Engineer: The target is a zinc ribbon domain-containing protein from Allochromatium, possibly just one domain of it: MERCPNCRARLGEEANCRRCGLDLSRLIETEQAAERLLIAGVGHLLADEREAARQSLLRSRALHDTDLVGSLLDFLKYSEKHFNHG

The starting design is an antibody Fv, numbered sequentially along each chain: VH: QVQLQQSGPDVVRPGVSVKISCKGSGYNSTNYLMHWVKQSHAKSLEWIGVILPALGTTKYNQKFKGKAAITVDKSSSTAYLELARLTSEDSAIYYCASVSFLSGFNYWGQGTSVTVSS VL: DIVLTQSPATLSVTPGDSVSLSCRASQTVGSYLHWYQQKSHESPRLLIKYASERVSGIPSRFSGSGSGTDFTLSINSVETEDFGMYFCQQDYRMTATFGAGTKLELK

Computed backbone of the complex, before any changes:
């Protein structure tokens, strides 16, 4: 999150928007949790642990739906369809 | 904005090893995969492997298992490629390439020339 | 390993010509096929991702098509800065291979 959802001011590292004072701590925590799940999911993909990857990525998307996490889930769905050889 | 700066050229004798660095800037390296690619004299490109810097997890092209070792120093945002027991077939340009996962290699280093000289 | 076969190996053209470059995969890669341009003494540059998605900043004269095993990079009205090597690359199953390339050169 680069901008305050209330006033659109650029956000620093603080849990509150400097311009309007909105407390963003829960949103920041949620986005950080989603990022950790995304990274874990990619780690599972590299280790050929496909079900663990799928679960981590689904949980990541549930917390923060991004184009990137969606693309990774689509990749898994496609390669599962063609996984009959391995 | 994203920049990958590689170490300079190496001229080495057969049988030794070389370690190439690739320093990234302009992005959060924990969210990107770092790939290594070999380009030989015939201009062919060969994928060597990949590392996920956040976890240190790697995956290698089977052809390069035992030849290549990919590591990362997260504190300096630098990835490394070590090539062992060099022969003339290892003479090539080596690239690091970074991607936000499965979207193709958007960012490439300038390449590092390795010449194995008898 | 998934082998990517590019044809032709060399394509000699005059600026203003329109051309098509072929990449054929030995087994399906779905849409996980990407195209690169490499000019002399430069690093590769990503042109097209996912078979048909042009990367931001790439001229609209470049387009990609295909899925599965047969892919095409098209250049409408070649310009002088377009000469160089073109590679296809797949990343199916988190591994990657490249085609041998097509050289686009002045006739």
């Amino acid at each position: 999150m680069e901008r305050c959802p209330n006033c659109r001011a650029r956000l620093g590292e603080e849990a509150n928007c400097r311009r309007c004072g909105l407390d963003l701590s829960r949103l920041i925590e949620t986005e950080q949790a989603a990022e950790r799940l995304l990274i874990a999911g990619v780690g599972h993909l590299l280790a050929d642990e496909r079900e663990a990857a799928r679960q981590s990525l689904l949980r990541s998307r549930a917390l923060h739906d991004t184009d990137l996490v969606g693309s990774l889930l689509d990749f898994l769905k496609y390669s599962e369809k063609h996984f009959n050889h391995g | 904005q994203v920049q990958l700066q590689q170490s300079g050229p190496d001229v080495v004798r057969p049988g030794v090893s070389v370690k190439i660095s690739c320093k990234g800037s302009g992005y959060n390296s924990t969210n990107y995969l770092m790939h290594w690619v070999k380009q030989s004299h015939a201009k062919s490109l060969e994928w060597i492997g990949v590392i996920l810097p956040a976890l240190g997890t790697t995956k290698y092209n089977q052809k390069f298992k035992g030849k290549a070792a990919i590591t990362v120093d997260k504190s300096s945002s630098t990835a490394y490629l070590e090539l062992a027991r060099l022969t003339s077939e290892d003479s090539a340009i080596y690239y690091c390439a970074s991607v936000s996962f499965l979207s193709g290699f958007n960012y490439w280093g300038q390449g590092t020339s390795v010449t194995v000289s008898s | 390993d998934i082998v990517l076969t590019q044809s032709p190996a060399t394509l000699s053209v005059t600026p203003g010509d329109s051309v098509s470059l072929s990449c054929r995969a030995s087994q399906t890669v779905g849409s996980y096929l990407h195209w690169y341009q490499q000019k002399s003494h430069e690093s590769p540059r990503l042109l097209i991702k996912y078979a048909s998605e042009r990367v931001s900043g790439i001229p609209s004269r470049f387009s990609g098509s295909g899925s599965g095993t047969d892919f095409t990079l098209s250049i409408n009205s070649v310009e002088t800065e377009d000469f160089g090597m073109y590679f296809c690359q797949q990343d199916y199953r988190m591994t990657a291979t490249f085609g041998a390339g097509t050289k686009l050169e002045l006739k």

How does it sit?

Analyst: All structures and binding outcomes here are computational estimates, and none is measured. The antibody covers a largely hydrophobic, helical surface. Heavy CDR-H2 lies against target Ile39, Val42 and Leu46, with a salt bridge to Asp48, while CDR-H3 reaches Leu38, Leu68 and Leu72. The light loops meet target Phe75, Tyr78, Ser79, His82 and Phe83. From here, antibody residues are marked heavy or light, and unmarked ones are the target's.

Engineer: What happens with heavy p.Thr30Gly and p.Phe101Ile? The threonine grazes Glu35 and Ile39, and the phenylalanine packs against Leu38, Val42, Leu68 and Leu72.

Analyst: This candidate is predicted to bind better and becomes the working design. Heavy Gly30 skims Glu35, Leu38 and Ile39, heavy Ile101 only brushes Leu68, and light Tyr92 picks up His82. With so much packing lost, the contacts don't explain the gain.

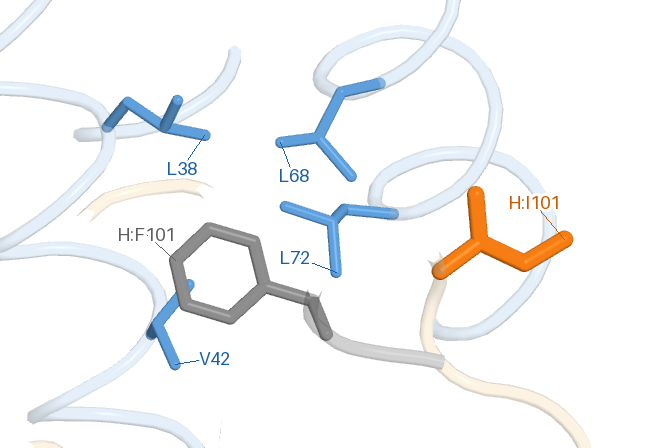
Heavy p.Phe101Ile near Leu38, Val42, Leu68 and Leu72, with the old side chain gray, the new one orange and target residues blue. The close-ups each come from a single predicted structure, whose polar contacts are dashed; the text counts only contacts that most of the models share.

Engineer: And heavy p.Asn31Thr with p.Leu52Gly? The asparagine now rests on Leu68, the leucine on Val42.

Analyst: Together they are expected to reduce affinity sharply, and no reliable pose emerges. Glycine may leave a hole over Val42, though the threonine could also be responsible.

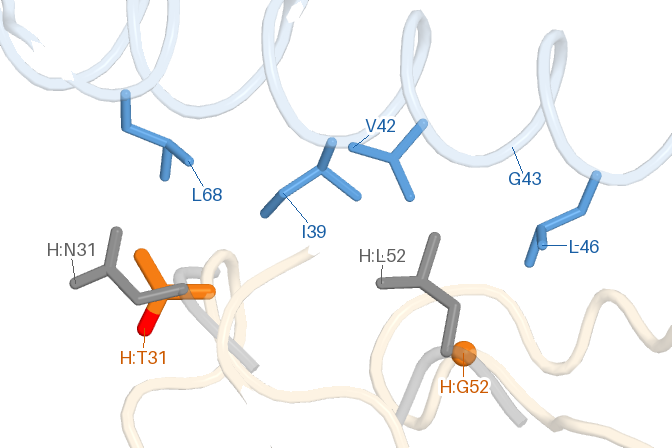
Heavy p.Asn31Thr and p.Leu52Gly near target Ile39, Val42, Leu46 and Leu68.

Engineer: What about heavy p.Gly30Tyr and p.Leu33Met? The glycine skims Glu35, Leu38 and Ile39, and the leucine brushes Val42 and Leu46.

Analyst: The pair is predicted to bind far worse, with its placement uncertain. A tyrosine ring may be hard to fit where glycine lies so near the helix.

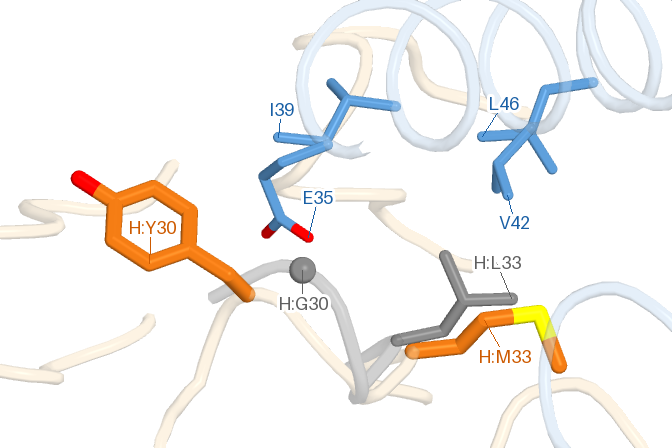
Heavy p.Gly30Tyr and p.Leu33Met overlaid on the earlier pose, near target Glu35, Ile39, Val42 and Leu46.

Engineer: How do heavy p.Thr57Trp and light p.Met94Glu fare? Both old residues contact Leu46, and the methionine also covers Leu45 and Phe75.

Analyst: They underperform badly in silico, leaving no dependable pose. Burying a carboxylate among hydrophobic side chains is usually costly, and tryptophan could crowd the helix.

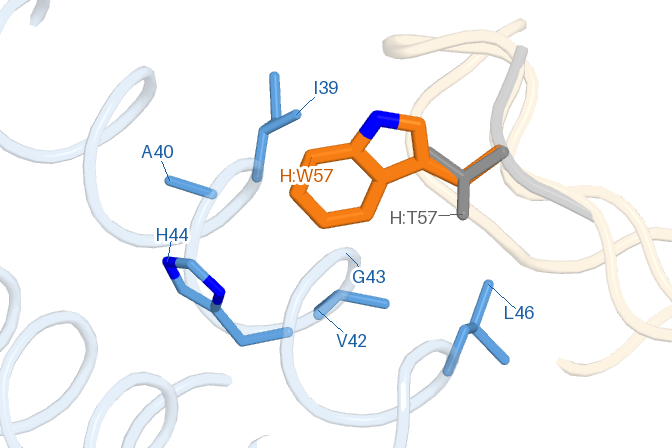
Heavy p.Thr57Trp overlaid on the earlier pose, near target Ile39, Val42, Gly43 and Leu46.

Engineer: Consider heavy p.Leu52Val and p.Leu102Ser. These leucines lie against Val42 and Leu72, respectively.

Analyst: That is predicted to diminish binding greatly, and the complex is unresolved. Both side chains shorten and one turns polar, probably leaving hydrophobic target surface poorly covered.

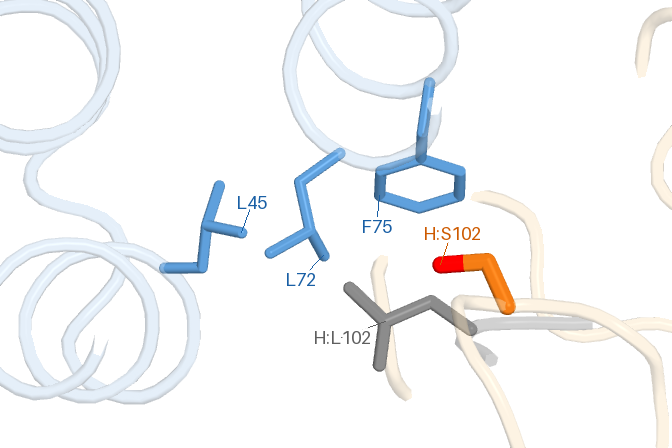
Heavy p.Leu102Ser overlaid on the earlier pose, near target Leu45, Leu72 and Phe75.

Engineer: Heavy Leu55 touches Ile39, and light Tyr32 packs against Phe75 and Tyr78. What do heavy p.Leu55Asn and light p.Tyr32Asp do?

Analyst: They are expected to hurt a great deal, and no arrangement is convincing. Each puts a small polar group against nonpolar surface, which likely offers little to replace the water it displaces.

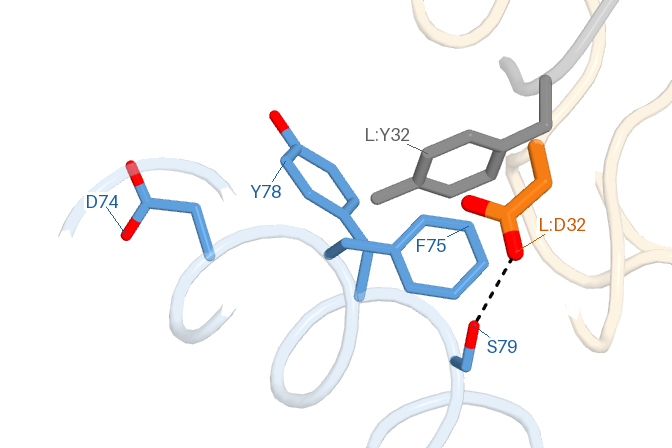
Light p.Tyr32Asp near target Asp74, Phe75, Tyr78 and Ser79.

Engineer: And heavy p.Leu55Ile with p.Ile101Phe? The leucine sits on Ile39, while the isoleucine just reaches Leu68.

Analyst: This candidate is predicted to bind worse, without a trustworthy pose. Both replacements stay hydrophobic, so shape may matter, but the restored phenylalanine can't be blamed separately.

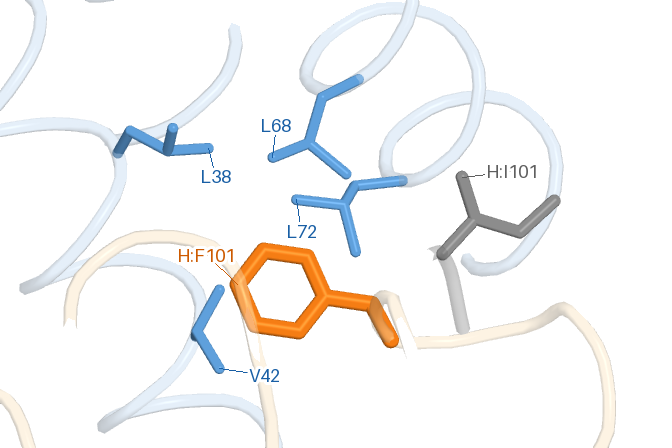
Heavy p.Ile101Phe overlaid on the earlier pose, near target Leu38, Val42, Leu68 and Leu72.

Engineer: What of light p.Tyr32Met and p.Arg93Phe? The tyrosine meets Phe75 and Tyr78, and the arginine leans on Phe83.

Analyst: Predicted binding is about unchanged, so the working design stays. Light Met32 keeps Phe75 but loses Tyr78, while light Phe93 contacts Ser79 as well as Phe83. The effects may offset each other, or both may be small.

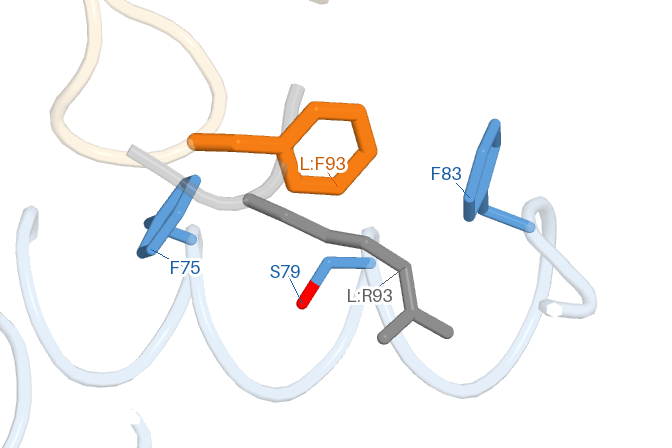
Light p.Arg93Phe near target Phe75, Ser79 and Phe83.

Engineer: Suppose heavy p.Leu55Phe accompanies light p.Tyr32Trp, replacing the residues on Ile39 and on Phe75 and Tyr78.

Analyst: A steep reduction in affinity is expected, with no credible pose. Both side chains grow, and their rigid rings may not fit against the helices.

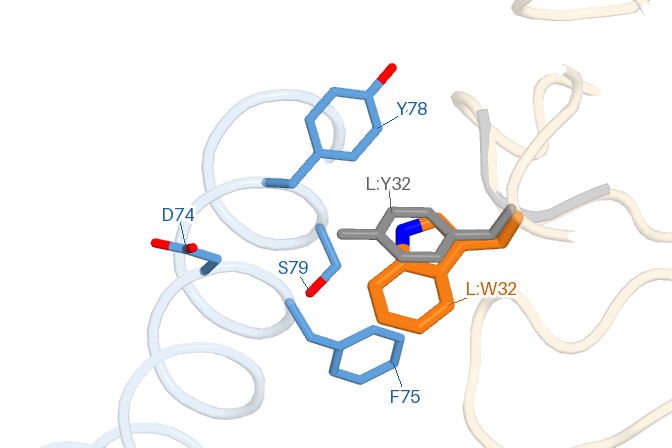
Light p.Tyr32Trp overlaid on the earlier pose, near target Asp74, Phe75, Tyr78 and Ser79.

Engineer: What about heavy p.Gly30Ser and p.Leu33Ser? The old residues make only glancing contacts, along Glu35 to Ile39 and at Val42 and Leu46.

Analyst: The candidate underperforms severely in silico and has no settled placement. Such faint contacts hardly explain that. Perhaps heavy Leu33 supports neighboring loops, or glycine permits a useful backbone shape.

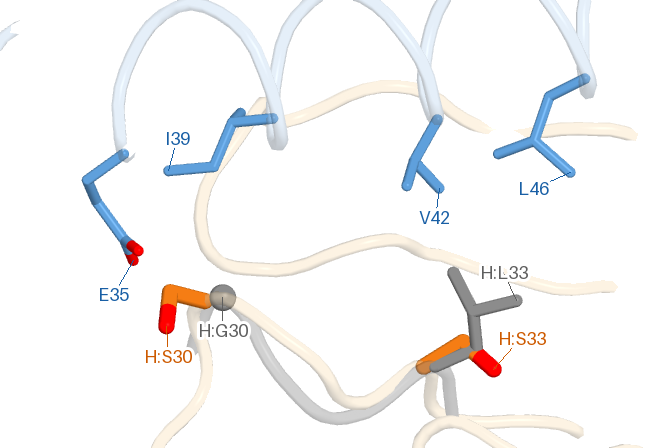
Heavy p.Gly30Ser and p.Leu33Ser overlaid on the earlier pose, near target Glu35, Ile39, Val42 and Leu46.

Engineer: And heavy p.Ser100Gly with light p.Asp91Tyr? The serine brushes Leu68, the aspartate Phe75.

Analyst: They are expected to make little difference, and neither is kept. Both contacts remain marginal, which may explain the tolerance. Light Met94 loses Phe75, and light Arg93 comes near the similarly charged Arg50 of the target.

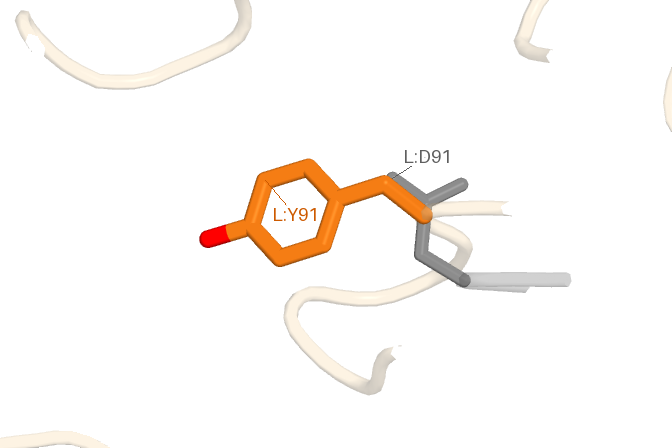
Light p.Asp91Tyr, with no target residue close enough to be drawn.

Engineer: Heavy Leu102 rests on Leu72, and light Met94 on Leu45, Leu46 and Phe75. How about heavy p.Leu102Val with light p.Met94Trp?

Analyst: These are predicted to diminish binding. The valine contacts Leu68 instead of Leu72, and the tryptophan keeps both leucines but loses Phe75. Light Tyr92 trades His82 for Phe83. The original, more flexible chains may follow this surface better.

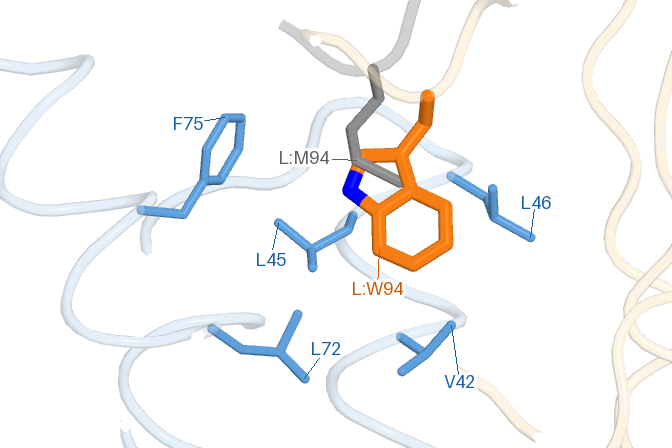
Light p.Met94Trp near target Val42, Leu45, Leu46, Leu72 and Phe75.

Engineer: What happens with heavy p.Lys59Gln and p.Ile101Leu? The lysine lies on Leu46 and forms the salt bridge to Asp48, and the isoleucine grazes Leu68.

Analyst: Binding is predicted to be much worse, and the pose is indeterminate. Neutral glutamine cannot form that salt bridge, a plausible cause, although the leucine may contribute.

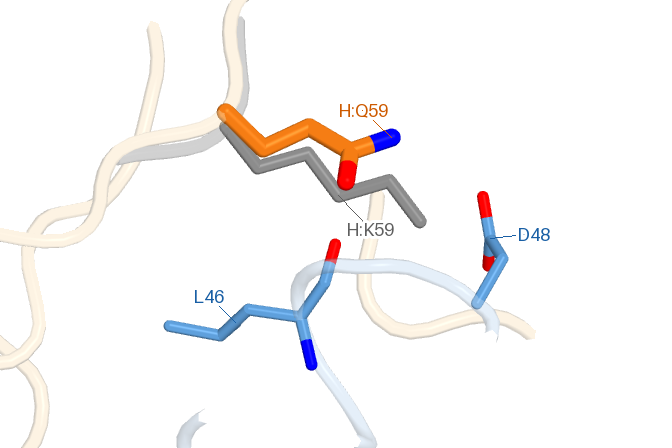
Heavy p.Lys59Gln overlaid on the earlier pose, near target Leu46 and Asp48.

Engineer: And heavy p.Gly30Asn with light p.Ala96Pro? The glycine skims Glu35, Leu38 and Ile39, while the alanine has no consistent target contact.

Analyst: The combination is expected to hurt. The asparagine packs against Ile39, the proline stays off the target, and light Tyr92 gains Phe83. Added contact doesn't explain a loss, but either replacement could strain its loop.

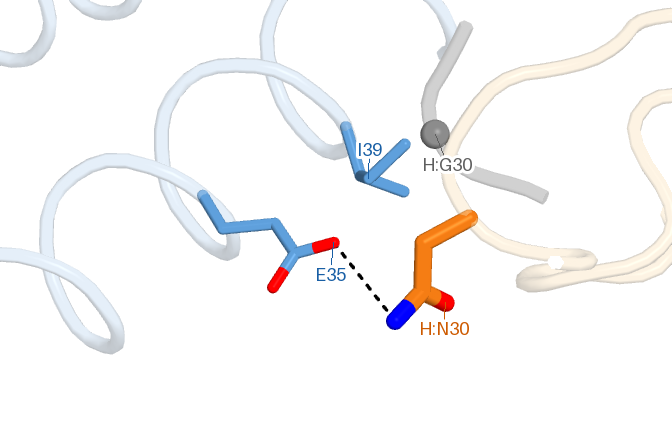
Heavy p.Gly30Asn near target Glu35 and Ile39.

Engineer: What about heavy p.Val99Ala and light p.Tyr92Phe? The valine makes no lasting target contact, and the tyrosine lies against Ser79 and His82.

Analyst: They are expected to enhance affinity greatly, and this becomes the working design. Light Phe92 nestles among Phe75, Tyr78, Ser79 and Phe83. Heavy Ile101 now packs against Val42, Leu45 and Leu72, and heavy Lys59 swaps packing on Leu46 for a hydrogen bond to its backbone. Light Tyr32 loses Tyr78. Shedding the hydroxyl may let the ring settle into the aromatic cluster, while the alanine, still off the target, could reposition CDR-H3.

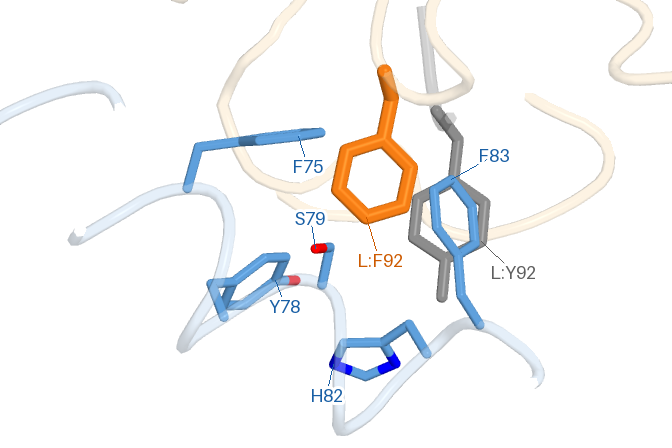
Light p.Tyr92Phe near target Phe75, Tyr78, Ser79, His82 and Phe83.

Engineer: How do heavy p.Ser29Asn and p.Thr57Val fare? The serine grazes Glu35, and the threonine sits on Leu46.

Analyst: They underperform by a wide margin in silico, and the antibody adopts a different pose. The asparagine has no stable contact, and the valine meets Val42. Valine resembles threonine in shape, so the missing hydroxyl may matter, but the shift obscures the cause.

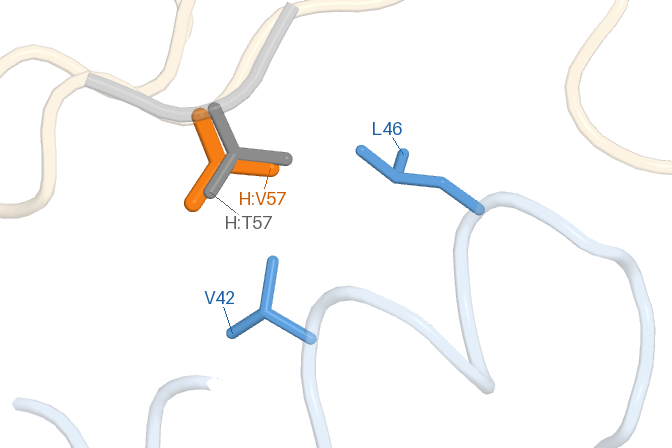
An overlay of heavy p.Thr57Val near target Val42 and Leu46.

Engineer: And heavy p.Ile101Leu with light p.Phe92Tyr? The isoleucine covers Val42, Leu45 and Leu72, and the phenylalanine Phe75, Tyr78, Ser79 and Phe83.

Analyst: This candidate is predicted to bind worse. The leucine keeps only Leu72, the tyrosine keeps Phe75 and Tyr78, and heavy Lys59 loses its backbone hydrogen bond. Tyr78 regains packing from light Tyr32 and a hydrogen bond from the light Gly30 backbone, apparently too little to compensate for looser packing in both patches.

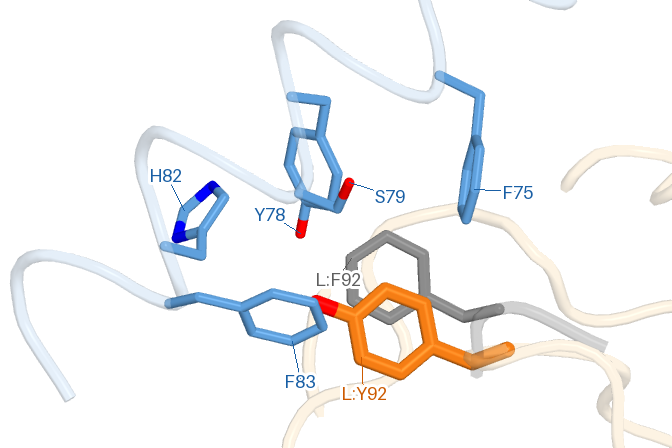
Light p.Phe92Tyr near target Phe75, Tyr78, Ser79, His82 and Phe83.

Engineer: Which design comes out best overall?

Analyst: The one carrying heavy p.Thr30Gly, p.Val99Ala and p.Phe101Ile with light p.Tyr92Phe. It is predicted to bind far better than the start, with moderate confidence in its interface.

Its sequence is: VH: QVQLQQSGPDVVRPGVSVKISCKGSGYNSGNYLMHWVKQSHAKSLEWIGVILPALGTTKYNQKFKGKAAITVDKSSSTAYLELARLTSEDSAIYYCASASILSGFNYWGQGTSVTVSS VL: DIVLTQSPATLSVTPGDSVSLSCRASQTVGSYLHWYQQKSHESPRLLIKYASERVSGIPSRFSGSGSGTDFTLSINSVETEDFGMYFCQQDFRMTATFGAGTKLELK

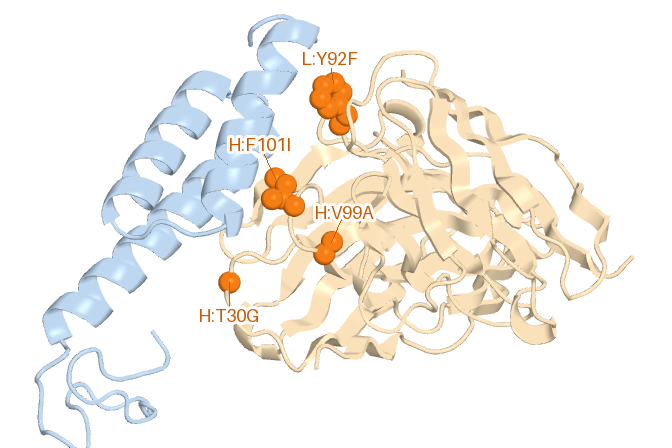
The final complex, with the target pale blue, the antibody pale orange and side chains that differ from the start as orange spheres.

Engineer: So what does this target want from a binder?

Analyst: The predictions favor closely fitted hydrophobic side chains over two patches. On the aliphatic one, heavy Leu55 and Ala54 cover Ile39, heavy Leu52 covers Val42, and heavy Ile101 spans Val42, Leu45 and Leu72. On the aromatic one, they favor phenylalanine at light 92 among Phe75, Tyr78 and Phe83, with heavy Leu102, light Tyr32 and light Met94 around Phe75. At the edges, they favor a positive heavy Lys59 facing Asp48 and a small heavy Thr57 on Leu46, along with glycine at heavy 30 and alanine at heavy 99. Light Thr28 hydrogen-bonds to Tyr78.

They disfavor polar or charged replacements on the hydrophobic contacts, shortening heavy Leu52 or Leu102, and larger rings at heavy 55 and 57 or light 32 and 94. Every replacement comes paired with another, so each single-position preference remains an inference.